Reshaping a nanobody against a Luteimonas DUF2188 protein

The target is a DUF2188 domain-containing protein from Luteimonas: MVRELIEVEASGDGWLVRGEGAALSCATKLQAIEQAHTLASRRYVETGRPTAVRVPVVGGMAVIVGACG

The starting binder is a nanobody, numbered sequentially along its chain: QVQLQESGGGLVQAGGSLRLSCAASGTTVSDNFNGWYRQAPGKEREFVATIFPRGSTYYADSVKGRFTISRDNAKNTVYLQMNSLKPEDTAVYYCAVFLFNPETQDLSGPYWGQGTQVTVSS

Structure prediction before any mutation:
Amino acid sequence: MVRELIEVEASGDGWLVRGEGAALSCATKLQAIEQAHTLASRRYVETGRPTAVRVPVVGGMAVIVGACG
Amino acid sequence: QVQLQESGGGLVQAGGSLRLSCAASGTTVSDNFNGWYRQAPGKEREFVATIFPRGSTYYADSVKGRFTISRDNAKNTVYLQMNSLKPEDTAVYYCAVFLFNPETQDLSGPYWGQGTQVTVSS
């Protein structure tokens, strides 16, 4: 089963947490990563599908920093 | 010059406990994201646990309630307390640090340790 990805991305002056059918705006990347974990947990409880949190890093590929299921 | 050294792995019977340590140099563990990952033979490295700069913790479902990530700032060390171990927990465990810059909001790394073997016998 493929994990549903909750992604953190830069957006304007802030940060966006993007999942299936949901988006949240946050002022800081740390806040966005924390909210991404909350969304990943909530989506897992709601759908039963495993989830993961993926975040960008400087000079590299985006990485998984959280997972539910 | 970030360096991470894992220790505390070994052979343990199912139901037993181990505490892994990850001693860090070249960075302060409490300022950064710290994580534990594991890799069993023939499998991809998988997420186990993370602790955030603010102290929030998150766990893979397979270890939740059994494993606890923590850190000791005086020793600049991250821990993984592993209780109620199962044969399925057998893997090489890696600690990771992602350097967080609060001014730029950049996250860089990951920096990895060499890994420590955990073997859980039935």
């Amino acid at each position: 089963m493929v994990r549903e990805l909750i992604e953190v991305e830069a957006s304007g002056d802030g940060w966006l947490v993007r999942g299936e059918g949901a988006a949240l705006s946050c002022a800081t990347k740390l806040q966005a990563i924390e909210q991404a974990h909350t969304l990943a947990s909530r989506r897992y409880v709601e759908t039963g599908r495993p989830t993961a949190v993926r975040v960008p890093v400087v000079g590299g590929m985006a990485v998984i920093v959280g997972a539910c299921g | 010059q970030v360096q991470l050294q894992e220790s505390g792995g070994g052979l343990v019977q199912a139901g037993g406990s181990l505490r892994l340590s990850c001693a860090a140099s070249g960075t302060t563990v409490s300022d950064n994201f710290n994580g534990w990952y594991r890799q069993a033979p023939g499998k991809e490295r998988e997420f186990v646990a993370t602790i955030f700069p603010r102290g929030s913790t998150y766990y893979a479902d397979s270890v939740k309630g059994r494993f606890t990530i923590s850190r000791d700032n005086a020793k600049n060390t991250v821990y993984l307390q592993m209780n109620s171990l199962k044969p399925e927990d057998t893997a090489v465990y890696y600690c990771a640090v992602f350097l967080f810059n609060p001014e730029t909001q950049d996250l860089s790394g990951p920096y990895w340790g060499q890994g420590t073997q955990v073997t859980v016998s039935s």

All structures and outcomes here are computed predictions, not measurements.

Does F to Y at position 100, in the binder's CDR3, improve predicted binding? Yes, it is an improvement. F100 only grazes the target's helix residue L30, whereas Y100 rests against it. Tyrosine keeps the aromatic ring and appears to seat it better on the leucine. This variant becomes the working design.

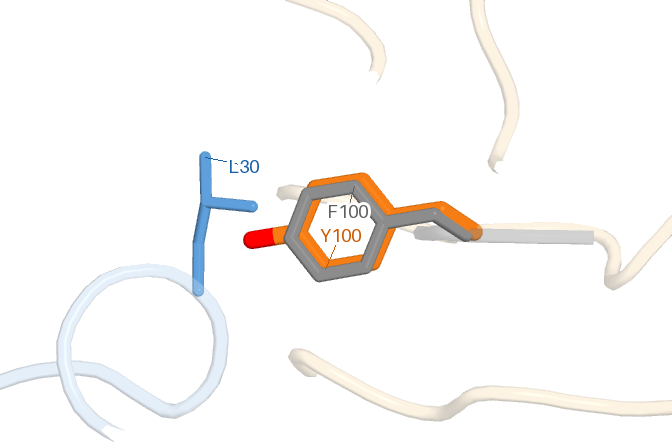
F to Y at position 100 beside target L30, with the old side chain gray, the new one orange and the target blue. Only one of the repeated predictions is pictured each time, with dashes for its possible hydrogen bonds; the text counts only contacts that most of the models share.

Is F to T at position 33, in CDR1, favourable or unfavourable for predicted binding? Strongly unfavourable. F33 lies against target L30 and I33, and with threonine the binder has no reliably modelled placement. A small polar side chain probably cannot cover this hydrophobic patch, so F33 stays.

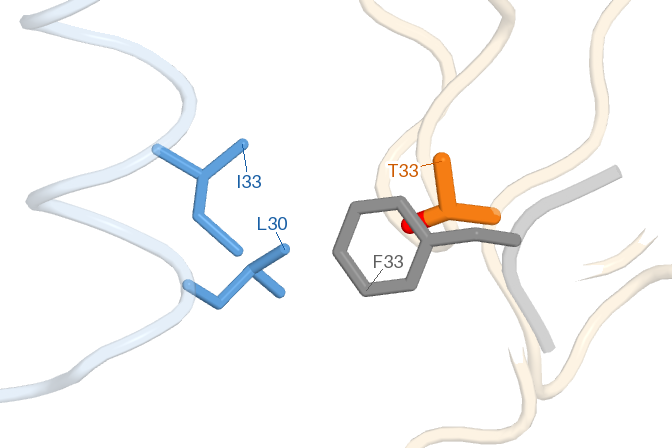
F to T at position 33, with target L30 and I33.

Were the binder to carry Y to L at position 58, in CDR2, how would it fare? Likely far worse than the working design. Y58 leans on target H37, while the leucine variant yields no trustworthy complex. A flat ring may suit the histidine better than a branched chain does. The replacement is dropped.

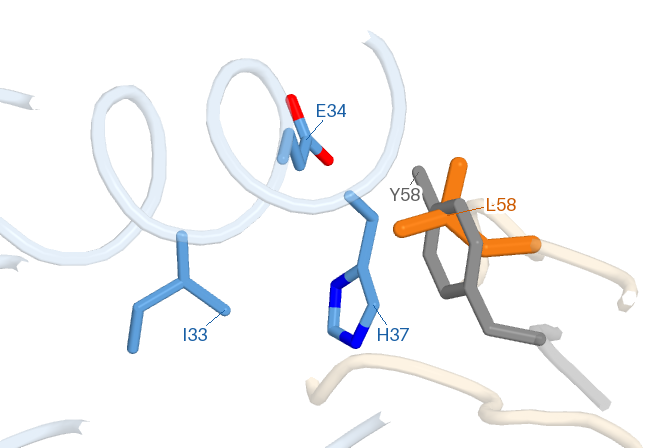
Y to L at position 58, with target I33, E34 and H37.

Does P to D at position 110, in CDR3, hurt predicted binding? Yes, it does. P110 only brushes target V63, yet with aspartate the binder's placement becomes uncertain. Proline may hold the loop in shape, or a charge may be unwelcome beside valine. P110 stays.

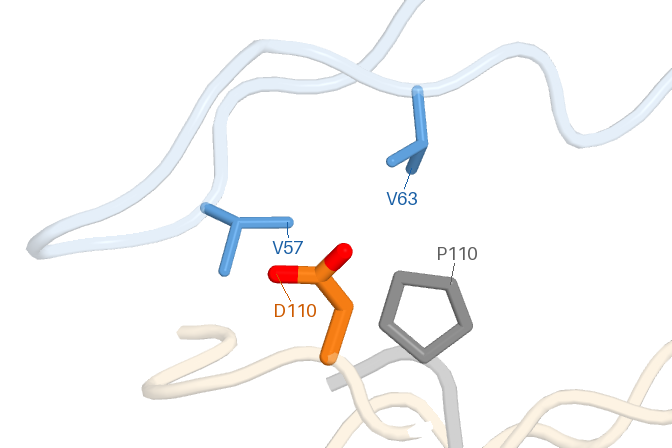
P to D at position 110, with target V57 and V63.

In what direction, if any, does F to L at position 52, in CDR2, move predicted binding? Upward. F52 presses on target I33, E34 and H37, while L52 only skims I33 and E34. However, binder S56 gains a hydrogen bond to target E34, so the smaller side chain may make room for a polar contact. L52 joins the working design.

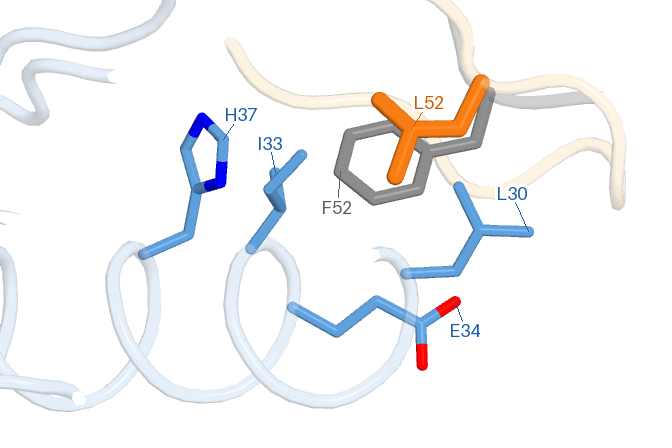
F to L at position 52, with target L30, I33, E34 and H37.

Is Y to M at position 58 predicted to improve on the working design? No, it is a step backward. Y58 now contacts target E34 and H37, and methionine keeps only H37. Since leucine also fares poorly, hydrophobicity alone seems insufficient here, and tyrosine stays.

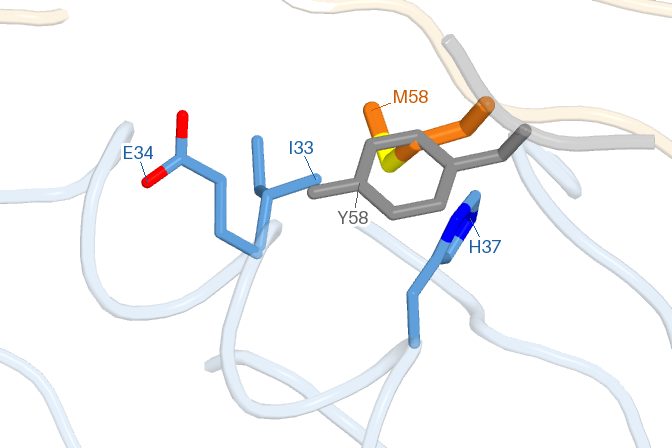
Y to M at position 58, with target I33, E34 and H37.

Does Y to N at position 100 represent an improvement in predicted binding? No, a regression. Asparagine gives up the tyrosine's packing against target L30 and finds no lasting partner, while binder D61 loses target Y44. The short amide is probably a poor cover for leucine, and it is discarded.

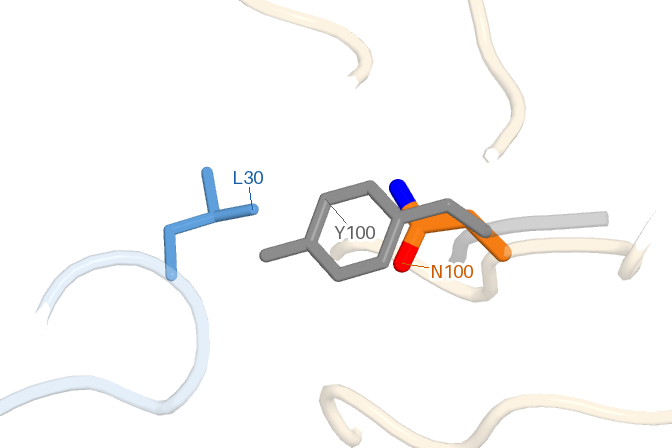
Y to N at position 100, with target L30.

Are F to L at position 98 and Q to R at position 105, made together in CDR3, favourable or unfavourable for predicted binding? Strongly favourable. Position 98 shifts from target V63 and V65 to V57. Q105 touches target W15, T28 and K29 and hydrogen bonds with K29, whereas R105 keeps only T28.

Elsewhere, binder F33, L52 and D106 gain packing against target V65, E34 and W15 respectively, while binder D61 loses target Y44. The interface seems to settle differently, but this round cannot assign the gain to either replacement. Both are carried forward.

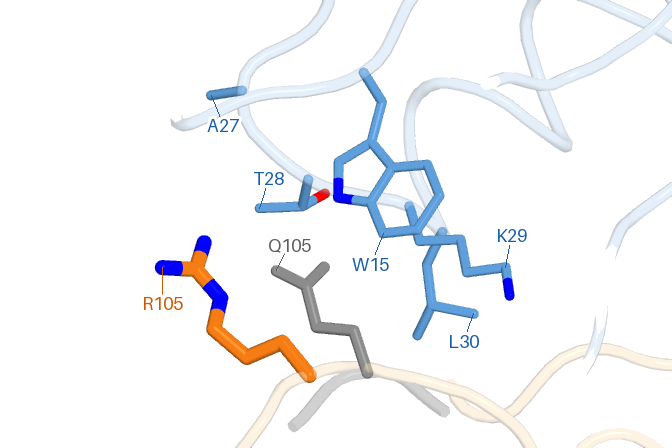
Q to R at position 105, with target W15, A27, T28, K29 and L30.

How would the binder fare with S to I at position 108, in CDR3? Likely far worse than the working design. Serine grazes target V57 and V58, and isoleucine packs against V58. Binder L107 gains target V55 and V57, but binder L98 moves from target V57 to V63, and binder F33 and Y58 lose target V65 and E34 respectively. The added bulk may disturb the wider fit, so S108 stays.

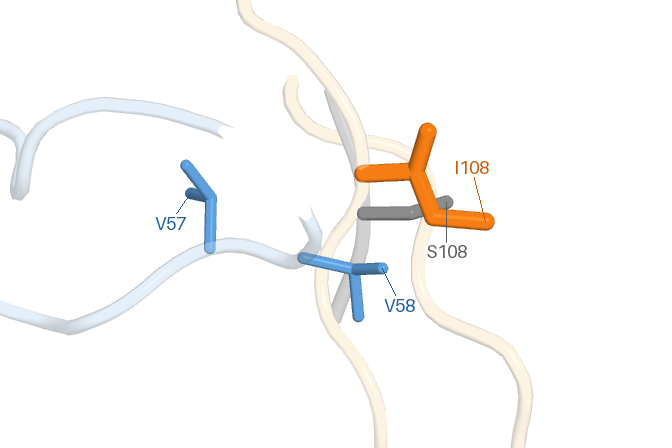
S to I at position 108, with target V57 and V58.

Does N to D at position 101, in CDR3, hurt predicted binding? No, it is essentially unchanged. Neither side chain keeps a stable contact with the target, and binder R105 loses target T28 at little apparent cost. The working design keeps N101.

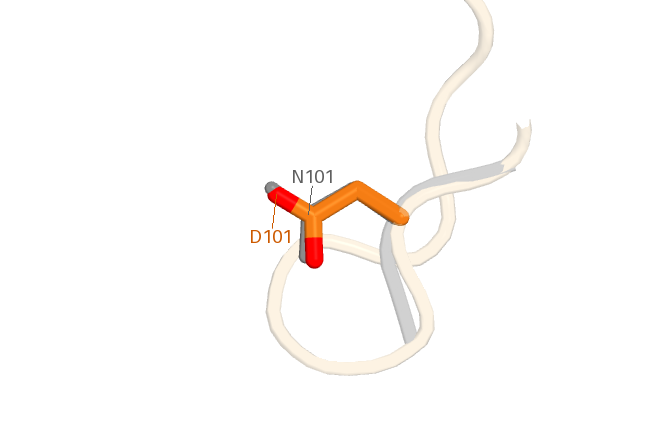
N to D at position 101, with no target residue near enough to draw.

Which way, if any, does F to L at position 33 move predicted binding? Upward. Both side chains sit against target I33 and V65. Binder D61 gains packing with target G69, while binder Y58 loses target E34. These contacts do not clearly explain the gain, although leucine preserves hydrophobic bulk that threonine lacks. L33 is adopted.

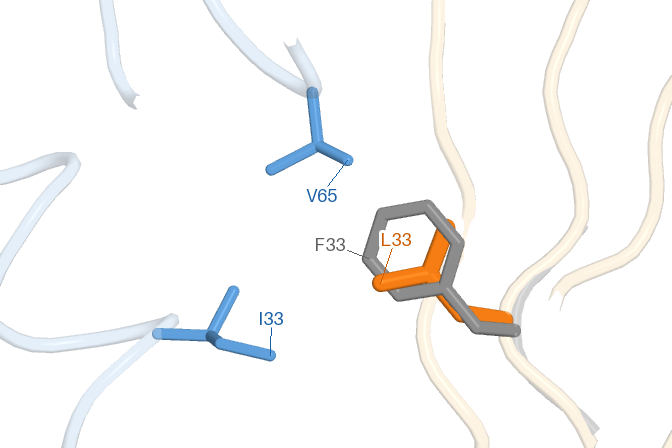
F to L at position 33, with target I33 and V65.

Are D to W at position 106 and L to M at position 107, together in CDR3, predicted to improve on the working design? No, they are a step backward. W106 keeps target W15 and V58 and adds P56 and V57, but forfeits the aspartate's salt bridge to K29. M107 retains the leucine's contact with target K29 and backbone hydrogen bond with V58, and adds I33. The lost charge pair may outweigh the extra packing, though the replacements are not separated here. Neither is kept.

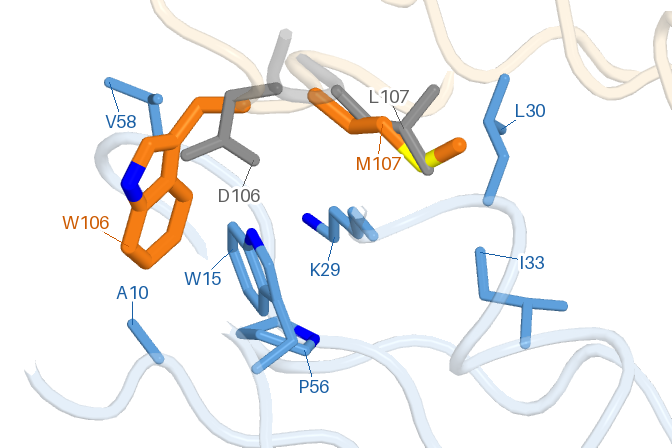
D to W at position 106 and L to M at position 107, with target residues including W15, K29, I33 and V58.

Does D to Q at position 106 improve predicted binding? No, it is a regression. Glutamine still meets target W15 and V58 but, being neutral, forms no salt bridge with K29. This points more directly to the value of the negative charge, and D106 stays.

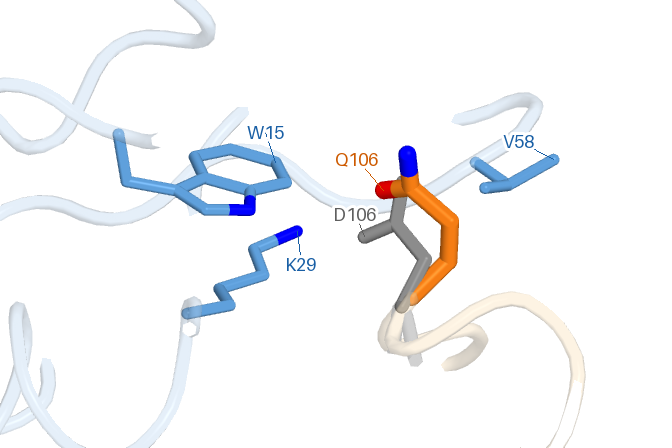
D to Q at position 106, with target W15, K29 and V58.

Is G to L at position 109, in CDR3, favourable or unfavourable for predicted binding? Unfavourable. Glycine lightly touches target V57 and V58, while leucine packs against V57 and G59 and makes a backbone hydrogen bond with V58. However, binder L33 loses target V65, and binder D61 loses its hydrogen bond to the backbone of target G69. The local gain may shift the rest of the binder, so G109 remains.

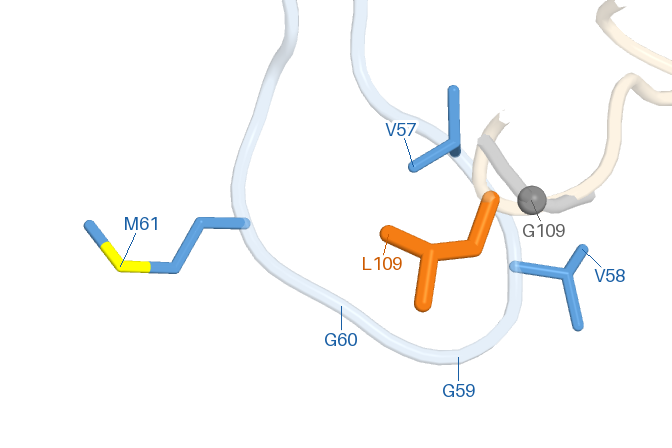
G to L at position 109, with target V57 through M61.

Were the binder to carry T to F at position 50, in CDR2, how would it fare? Likely on par with the working design. Phenylalanine keeps the threonine's packing against target V65 but not its hydrogen bond to that backbone. Binder L33 trades target I33 and V65 for L30, and binder L98 loses target V57. The larger hydrophobic surface may offset these losses. T50 is retained.

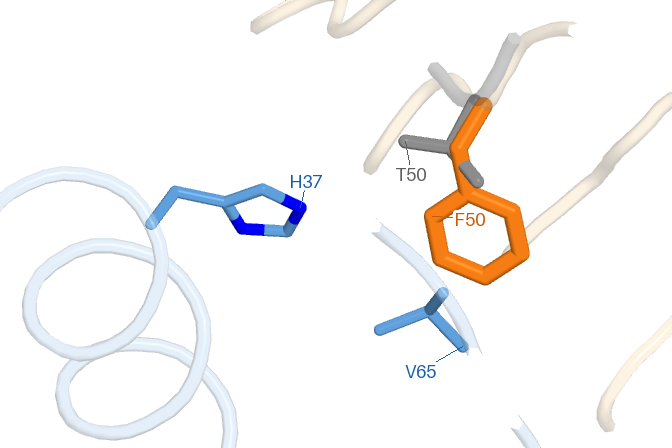
T to F at position 50, with target H37 and V65.

Does Y to D at position 100 hurt predicted binding? Yes, it hurts. Packing against target L30 gives way to a salt bridge with K29, while binder D106 loses its own bridge to that lysine and its contact with target W15. Binder R105 gains hydrogen bonds to the target backbone at G12 and G14, and binder L98 slips from target V57 to V63. The new charge seems merely to displace an existing pairing while uncovering the leucine. Y100 stays.

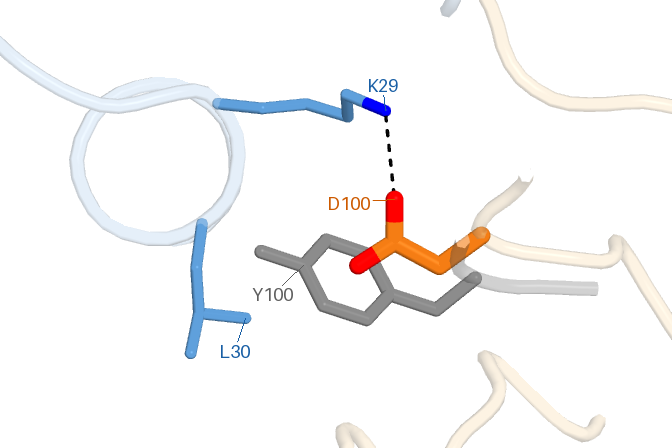
Y to D at position 100, with target K29 and L30.

In what direction, if any, does L to T at position 98 move predicted binding? Downward. Leucine rests on target V57, whereas threonine only grazes V57 and V63. Binder L33 also loses target I33 and V65, and binder P110 loses target V63. Threonine is probably too short and polar to support this hydrophobic cluster, so L98 stays.

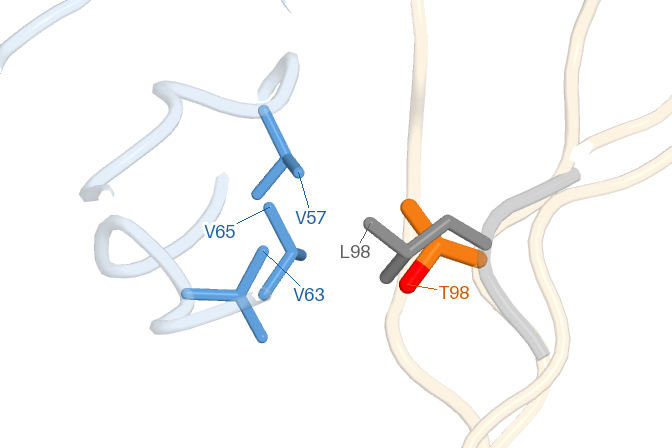
L to T at position 98, with target V57, V63 and V65.

The best design overall carries L33, L52, L98, Y100 and R105, and is predicted to bind far better than the start, with a confidently modelled interface: QVQLQESGGGLVQAGGSLRLSCAASGTTVSDNLNGWYRQAPGKEREFVATILPRGSTYYADSVKGRFTISRDNAKNTVYLQMNSLKPEDTAVYYCAVLLYNPETRDLSGPYWGQGTQVTVSS

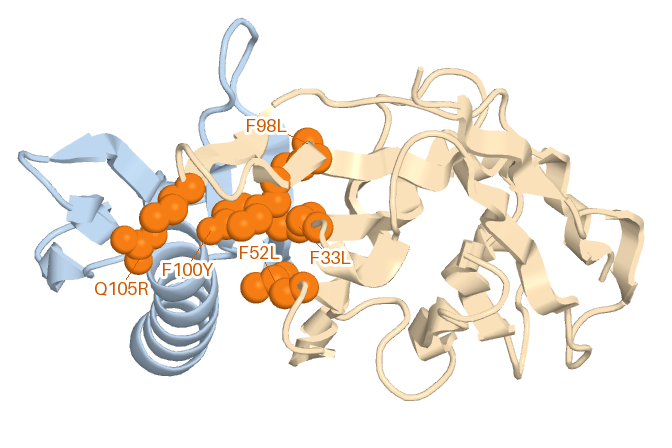
The final complex, with the target pale blue, the binder pale orange and side chains that differ from the start as orange spheres.

Against this target, the predictions favour moderately sized hydrophobic side chains at several binder positions: leucine at 33 against target I33 and V65, at 52 against I33 and E34, and at 98 against V57, though that last gain is seen only together with R105. They favour tyrosine at 58 and 100, against target H37 and L30, and aspartate at 106 opposite target K29.

Unchanged binder residues complete the modelled interface. Y37, F47 and T50 meet the target strand from I64 to A67, D61 reaches target C68 and G69, R54 and S56 make polar contacts with target E34, and L107 pairs its backbone with target V58. The predictions disfavour small polar residues at binder positions 33, 98 and 100, losing the ring at 58 or the charge at 106, bulky side chains at 108 and 109, and aspartate in place of P110.